Redesigning a minibinder against a HicB family protein

The target is a HicB family protein, or possibly one domain of it, with this sequence: MKTFTFKAVVEKDDGKWVAYVAELRDKGGATWGDTREEAIRNLEEVIRLLLEDMEECGELNLFEEKLRKKGVKISLEPFISVTV

The site spans a stretch of strand, the loop before it and a neighboring helix. Facing it is a helical, 94-residue minibinder that starts as: SSFRNLFLRGSSSNTNPILSQYKSIARFLSESGSSSDDAEIRRFMKRFLRLLRRFLERNNFSAEDFLEAVEEIEGFDEDFKEALKKIILKVIKQ

In silico complex, binder last:
Amino acid sequence: MKTFTFKAVVEKDDGKWVAYVAELRDKGGATWGDTREEAIRNLEEVIRLLLEDMEECGELNLFEEKLRKKGVKISLEPFISVTV
Amino acid sequence: SSFRNLFLRGSSSNTNPILSQYKSIARFLSESGSSSDDAEIRRFMKRFLRLLRRFLERNNFSAEDFLEAVEEIEGFDEDFKEALKKIILKVIKQ
């Protein structure tokens, strides 16, 4: 069981809320919602599904290594934590 | 830029996480400029289908509701929409 913590970027854009995780954007780690809280909830589900898929495909260890090398910084922005 | 326009054009009040993720995948493929790279497209499609299957199993989502949401997504290639609907119907029936 592993817990990942990401900085979530949440922006209001033309009446919608866009949320994404930079480390996973190239793999589809982004979503939107009608409220800020909804966008964050949607993002957590997308990230959970994505990490679970990476684990089943045997890609999670390599991704985890990549995260460790980059260092995850604590931010004043909202964080999401996902356990797989 | 065009990412925000594509990403936000589905203005339905139903914010399905997987449909929102699909918009991000479509945007990524468009930005990579690799429209003729079958292997990359095939990889994204396989992953999306696995995430869709897991999402539907976890949430007791009806196939009809999801297929309707797919129709509302702007920017999809119509051939891709048809292939997606066929796969969704196969996955849901299992």

The target's loop runs from Arg25 to Gly28, and its strand carries Ala30, Thr31 and Trp32. Its helix mixes nonpolar Val46, Leu49 and Leu50 with acidic Glu45, Glu52, Asp53 and Glu56. The binder meets this surface with its helices 2 and 3.

All structures and effects on binding here come from computation, and none from measurement. Each variant is built on the best design so far, called the reference, and compared with it. Residues belong to the binder unless marked as the target's.

Problem: What happens with S11I, in a loop, and P17V, in helix 2?

Solution: The pair is predicted to improve binding and becomes the reference. Pro17 touches only target Asn42, whereas Val17 also reaches Glu45 and Val46 on that helix. Position 11 makes no lasting contact. The binder shifts: Asn16 gains hydrogen bonds to target Thr31 and Trp32, while Thr15, Ile18 and Ser20 each give up an interaction. Better nonpolar packing by valine is plausible, but neither change is tested alone.

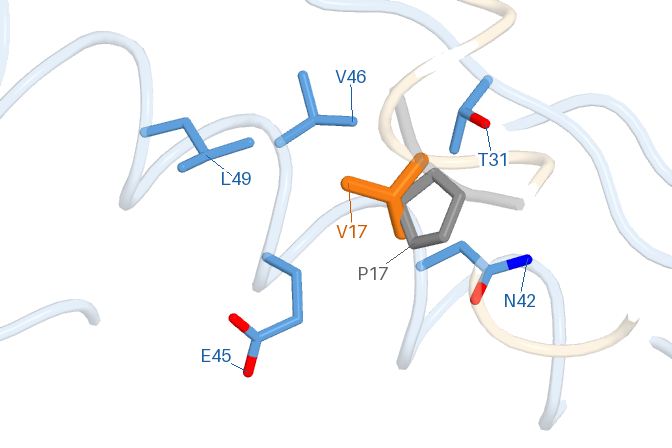
P17V, with the old side chain in gray, the new one in orange, and target Asn42, Glu45 and Val46 among the residues in blue. Here and below, any dashes link polar atoms that lie close in one sampled model; some don't hold up in repeat predictions, and the text doesn't count them.

Problem: How does helix 3 respond to R50T and R54L?

Solution: Predicted binding is sharply reduced, so the reference stays. Arg50 forms a salt bridge with target Asp53, and Arg54 pairs with target Glu52 and Glu56 while lying against target Leu49. The variant has no reliable bound position, probably because neither threonine nor leucine can complement these acids.

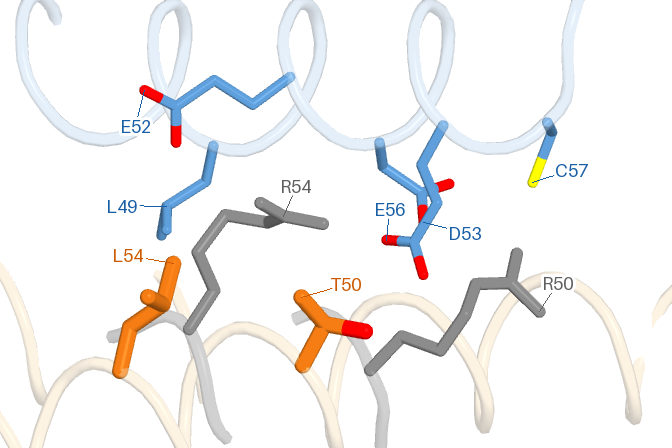
R50T and R54L, overlaid on the earlier pose near target Leu49, Glu52, Asp53 and Glu56.

Problem: What about the loop changes S36E and F76L, with L51I in helix 3 and K86E in helix 5?

Solution: The set is predicted to impair binding severely and is dropped. In the reference, Leu51 touches target Leu49 and Asp53, Phe76 touches target Trp32, and the other two positions have no regular partner. The variant cannot be placed with any certainty, and no single change can be blamed.

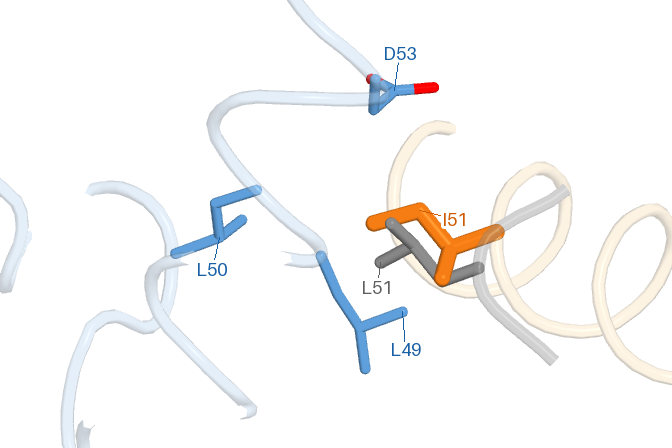
L51I beside target Leu49, Leu50 and Asp53.

Problem: What comes of S20F and R27E in helix 2, combined with R54Q and F76K?

Solution: Predicted affinity is far lower, and the reference holds. Ser20 hydrogen-bonds to target Ala30 and Thr31 in a spot that phenylalanine may crowd. Glutamine lacks the charge behind Arg54's salt bridges, and lysine replaces the Phe76 ring beside target Trp32. Arg27 has no stable contact to lose. With no dependable model of the complex, the cause stays open.

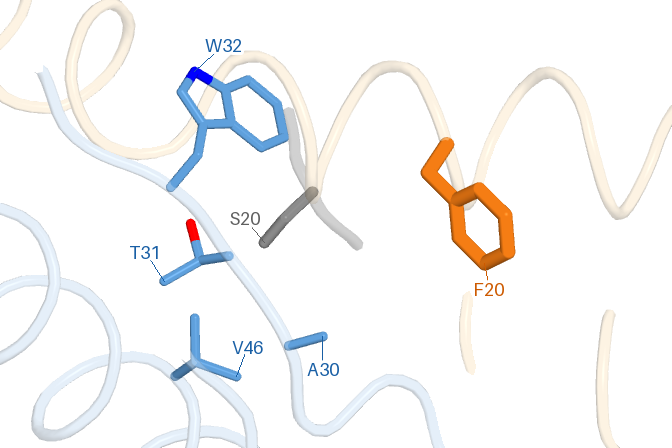
S20F, superimposed on the earlier pose by target Ala30, Thr31, Trp32 and Val46.

Problem: How does N16H in helix 2 fare alongside R47T, R50N and R54N in helix 3?

Solution: The combination is expected to hurt badly and is discarded. It replaces Asn16, which hydrogen-bonds to the target strand, and Arg47, which bonds to the backbone of target Lys27. It also removes the charges of Arg50 and Arg54. No clear binding mode emerges, perhaps because both helices lose polar anchors at once.

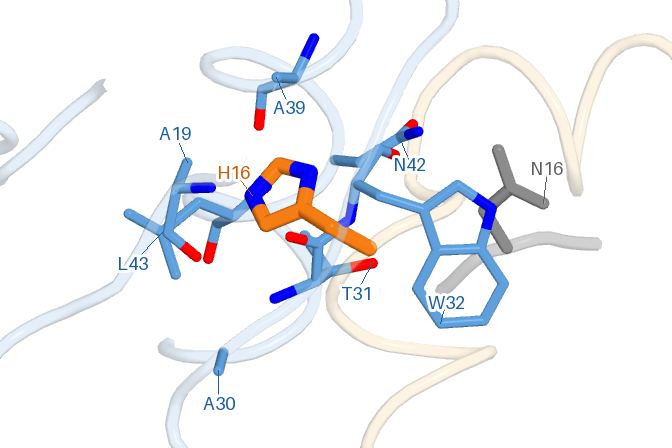
N16H, laid over the earlier pose near target Thr31, Trp32 and Asn42.

Problem: What does R58T, late in helix 3, do alone?

Solution: It is predicted to destabilize the complex greatly and is not kept. Arg58 bridges to target Glu45 and Glu52, although it also sits close to the positive target Arg48. With threonine, the binder finds no convincing placement. The salt bridges appear to be worth more than any relief from repulsion.

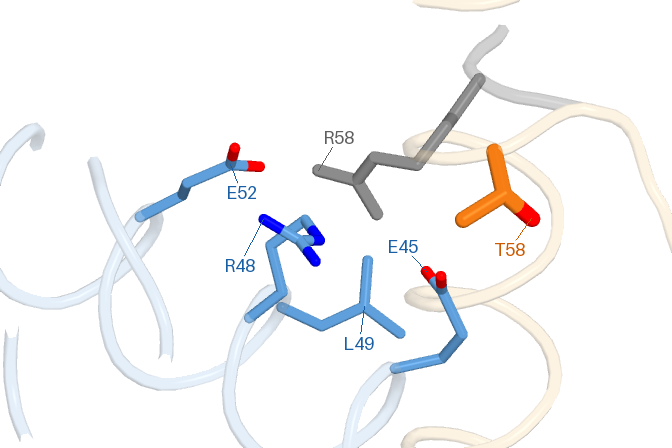
R58T, overlaid on the earlier pose among target Glu45, Arg48, Leu49 and Glu52.

Problem: What is the effect of L8F in helix 1?

Solution: Predicted binding is improved, and Phe8 joins the reference. Neither leucine nor phenylalanine holds a contact with the target here, so the contacts do not explain the gain.

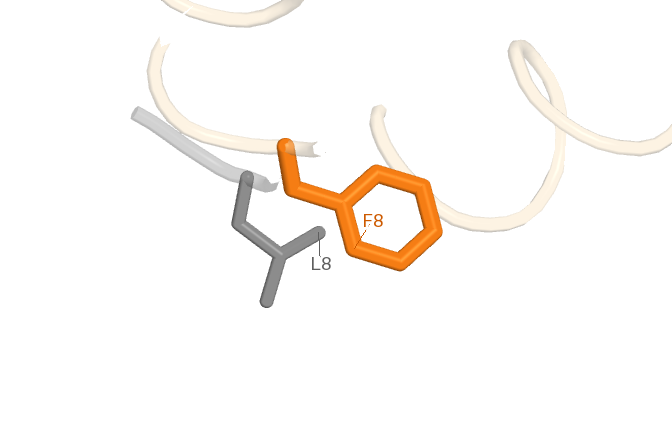
L8F, with no target residue near enough to draw.

Problem: How do S24F in helix 2 and F44Y in helix 3 perform together?

Solution: Predicted affinity is higher, and both are carried forward. Ser24 only grazes target Gly28, while Phe24 lies across target Asp26, Lys27 and Gly28. Position 44 makes no consistent contact in either form. The ring at 24 may cover loop surface that serine cannot reach, though the gain belongs to the pair.

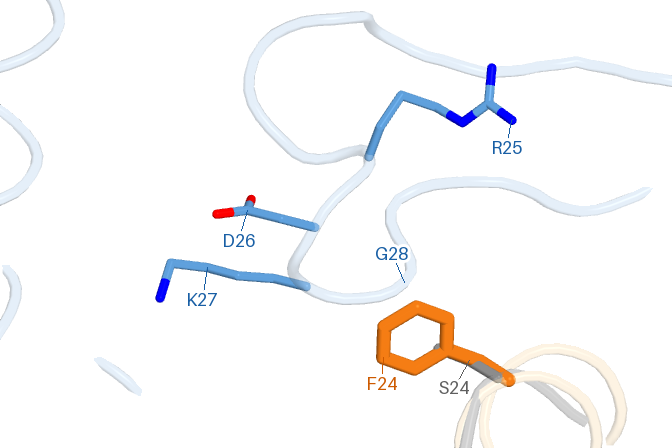
S24F against the target loop from Arg25 to Gly28.

Problem: What if each of those helices gains a hydroxyl, through F24Y and F55Y?

Solution: This is predicted to impair binding strongly, so both phenylalanines stay. Tyr24 keeps the loop contacts and adds a hydrogen bond to the backbone of target Asp26. Tyr55 retains target Leu49 and reaches target Glu45, with which Arg58 regains a salt bridge. Leu51, however, loses target Leu50. Burying hydroxyls can be costly, but these contacts do not readily account for so large a drop.

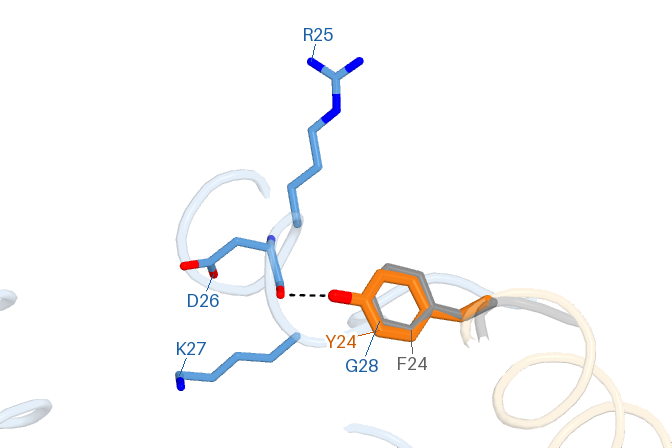
F24Y next to target Arg25, Asp26, Lys27 and Gly28.

Problem: Where does V17Q in helix 2 lead?

Solution: Predicted binding is greatly reduced, and valine remains. Val17 nestles against target Asn42, Glu45 and Val46, whereas the glutamine variant has no trustworthy bound arrangement. A longer, polar side chain probably fits poorly against this partly nonpolar patch.

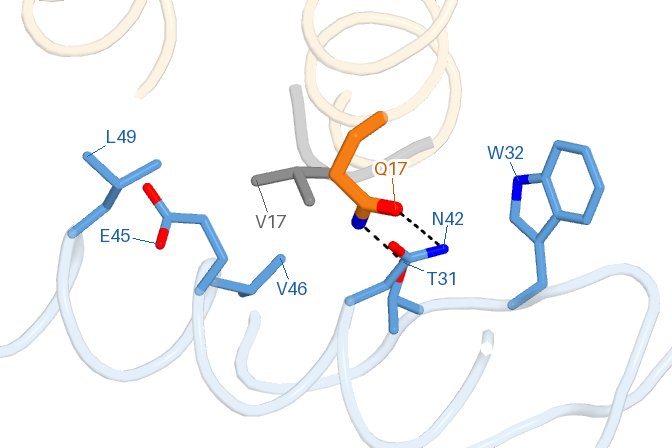
V17Q facing target Asn42, Glu45 and Val46.

Problem: One turn along the helix, what does S20H do?

Solution: It is expected to hurt a great deal and is rejected. Ser20 sits against target Thr31 and Trp32, hydrogen-bonding to that threonine and to the backbone of target Ala30. Histidine leaves the binder's position unresolved. As in the variant containing S20F, a ring may simply be too large here.

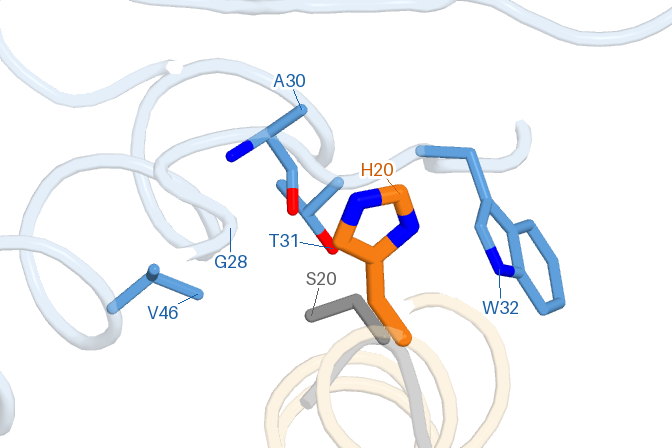
S20H near target Ala30, Thr31 and Trp32.

Problem: How does the loop change F76W turn out?

Solution: It is predicted to stabilize the complex and enters the reference. Phe76 touches target Trp32, but Trp76 has no persistent target contact, and Lys23 now rests against that target ring instead. The benefit may be indirect, through a rearrangement of nearby side chains.

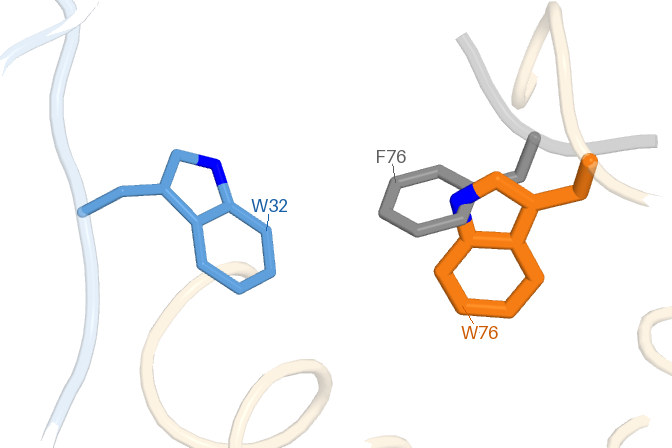
F76W with target Trp32.

Problem: What follows from R4S in helix 1?

Solution: Predicted binding is essentially unchanged, and the reference keeps Arg4. Neither side chain engages the target, so this charge seems to matter little.

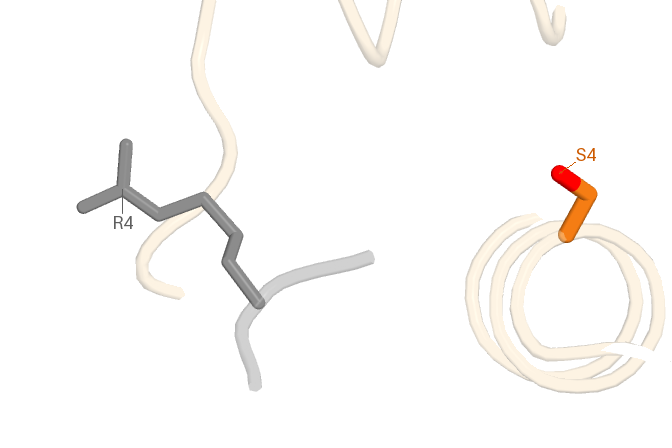
R4S, with the old binder laid over the new pose and no target residue within drawing range.

Problem: What does L51I in helix 3 do by itself?

Solution: Predicted affinity is much lower, and the variant is set aside. Leu51 touches target Leu49, Leu50 and Asp53, and Ile51 misses the second of those leucines. A backbone hydrogen bond from Ser13 to target Asn42 also disappears. Isoleucine branches closer to the backbone, which may spoil the fit in this particular background.

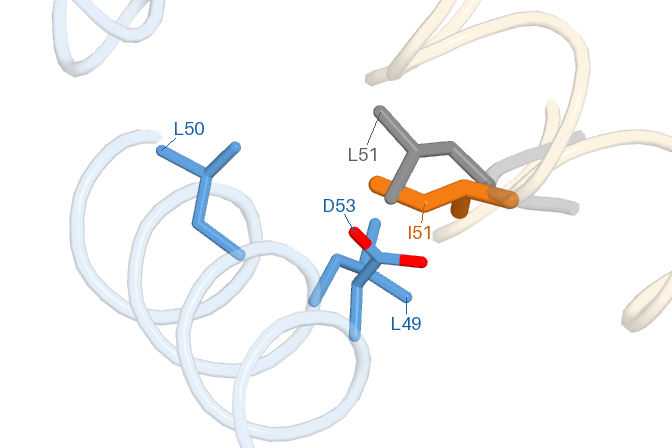
L51I opposite target Leu49, Leu50 and Asp53.

Problem: How do N16E and Q21R in helix 2 combine with R47V and L51A in helix 3?

Solution: Predicted binding is heavily reduced, and none of the four is kept. Asn16 hydrogen-bonds to target Thr31 and Trp32, while Gln21 and Arg47 bond to the target backbone at Gly28 and Lys27, respectively. Leu51 covers target Leu49, Leu50 and Asp53. The variant settles into no credible position. New charges may disrupt the hydrogen bonding, and valine and alanine may be too short to reach, but these effects cannot be separated.

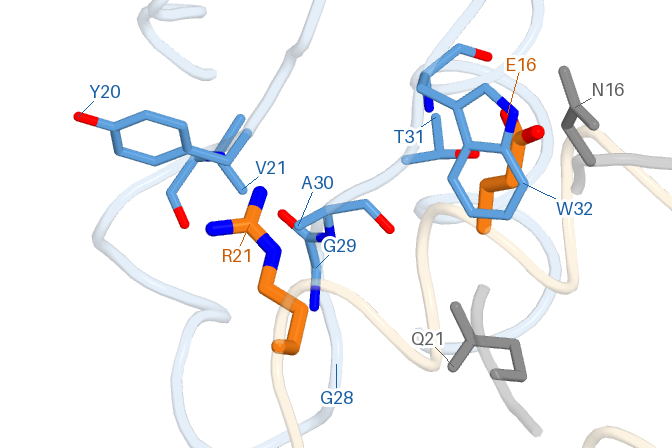
Q21R and N16E, overlaid on the earlier pose near target Gly28, Ala30, Thr31 and Trp32.

Problem: What results from two loop changes, S36P and N59K?

Solution: They are predicted to destabilize the complex severely and are left behind. Neither position holds on to the target before or after, yet the binder docks differently. Altered loop geometry is possible, but direct contacts offer no explanation.

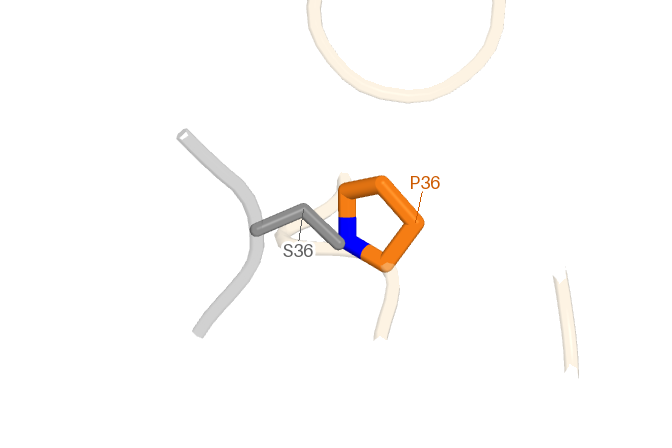
S36P, with the old binder superimposed on the new pose and no target residue close enough to show.

Problem: What happens when L51I comes with S32N in helix 2, M45K in helix 3 and I92A in helix 5?

Solution: This set is predicted to improve binding and becomes the reference. Ile51 now keeps all of leucine's partners, target Leu49, Leu50 and Asp53, while the other three positions make no sustained contact in either form. Tyr44 gains a hydrogen bond to the backbone of target Asp26. Arg47 trades its hydrogen bond to target Lys27 for packing against it, despite their like charges. Ser13 loses its bond to target Asn42, and Phe55 leaves target Leu49. Since L51I alone is expected to hurt, its companions may adjust the binder so that isoleucine fits.

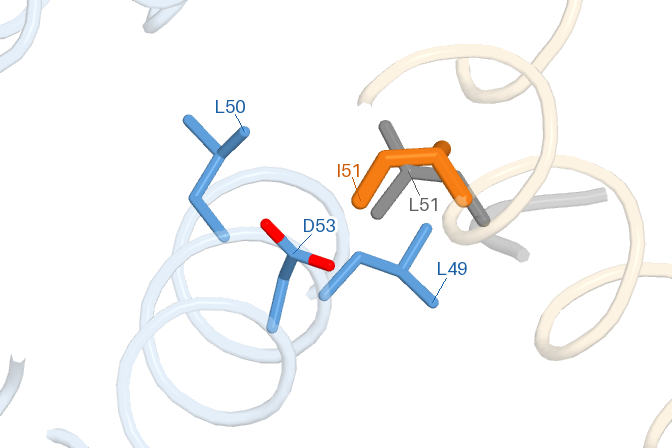
L51I alongside target Leu49, Leu50 and Asp53.

Problem: What does R4S in helix 1 do when paired with E57R in helix 3?

Solution: Predicted binding is about the same, so the reference stands. Neither position has a regular target partner before or after. An extra arginine on helix 3 apparently adds little when it meets no target acid.

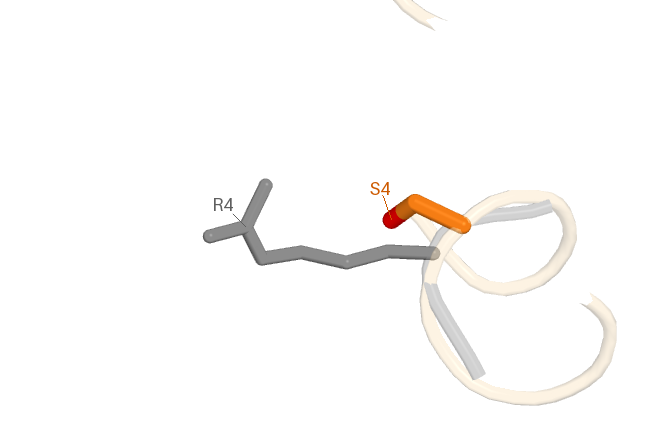
R4S, with no target residue near enough to appear.

The best design overall is the variant that adds S32N, M45K, L51I and I92A to the earlier L8F, S11I, P17V, S24F, F44Y and F76W. It is predicted to bind far better than the starting design, and its interface is modelled with confidence. Its sequence is: SSFRNLFFRGISSNTNVILSQYKFIARFLSENGSSSDDAEIRRYKKRFLRILRRFLERNNFSAEDFLEAVEEIEGWDEDFKEALKKIILKVAKQ

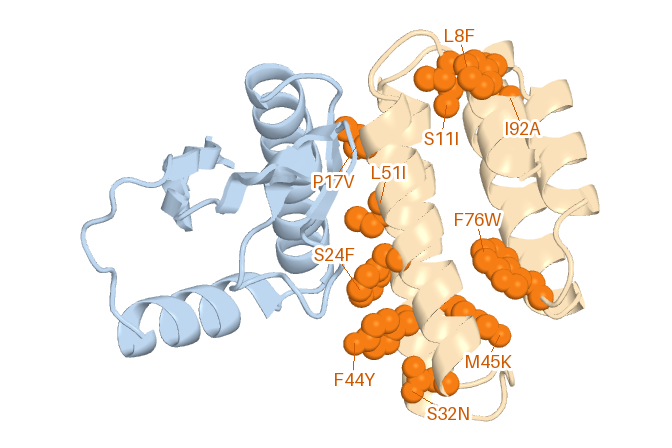
The whole final complex, with the target in pale blue, the binder in pale orange and the side chains that differ from the start as orange spheres.

So what does this target want from a binder? Along its acidic helix, the predictions favor long, positive side chains placed to form salt bridges. In the final model, Arg50 pairs with target Asp53, Arg53 with target Glu56, Arg54 with target Glu52 and Glu56, and Arg58 with target Glu45 and Glu52. The nonpolar part of that helix suits a compact valine at binder position 17 and an aliphatic side chain at 51 that reaches both target Leu49 and Leu50. Whether isoleucine can do that job seems to depend on the rest of the binder.

At the target's strand and loop, the predictions favor keeping the neutral hydrogen-bonding residues Asn16, Ser20 and Gln21, with Phe24 lying over the loop. They argue against a ring at position 20, a longer polar residue at 17, tyrosines at 24 and 55 together, and removing the charge from Arg58 or from the Arg50 and Arg54 pair. Positions with no lasting target contact also deserve attention, since changes there can move predicted binding in either direction.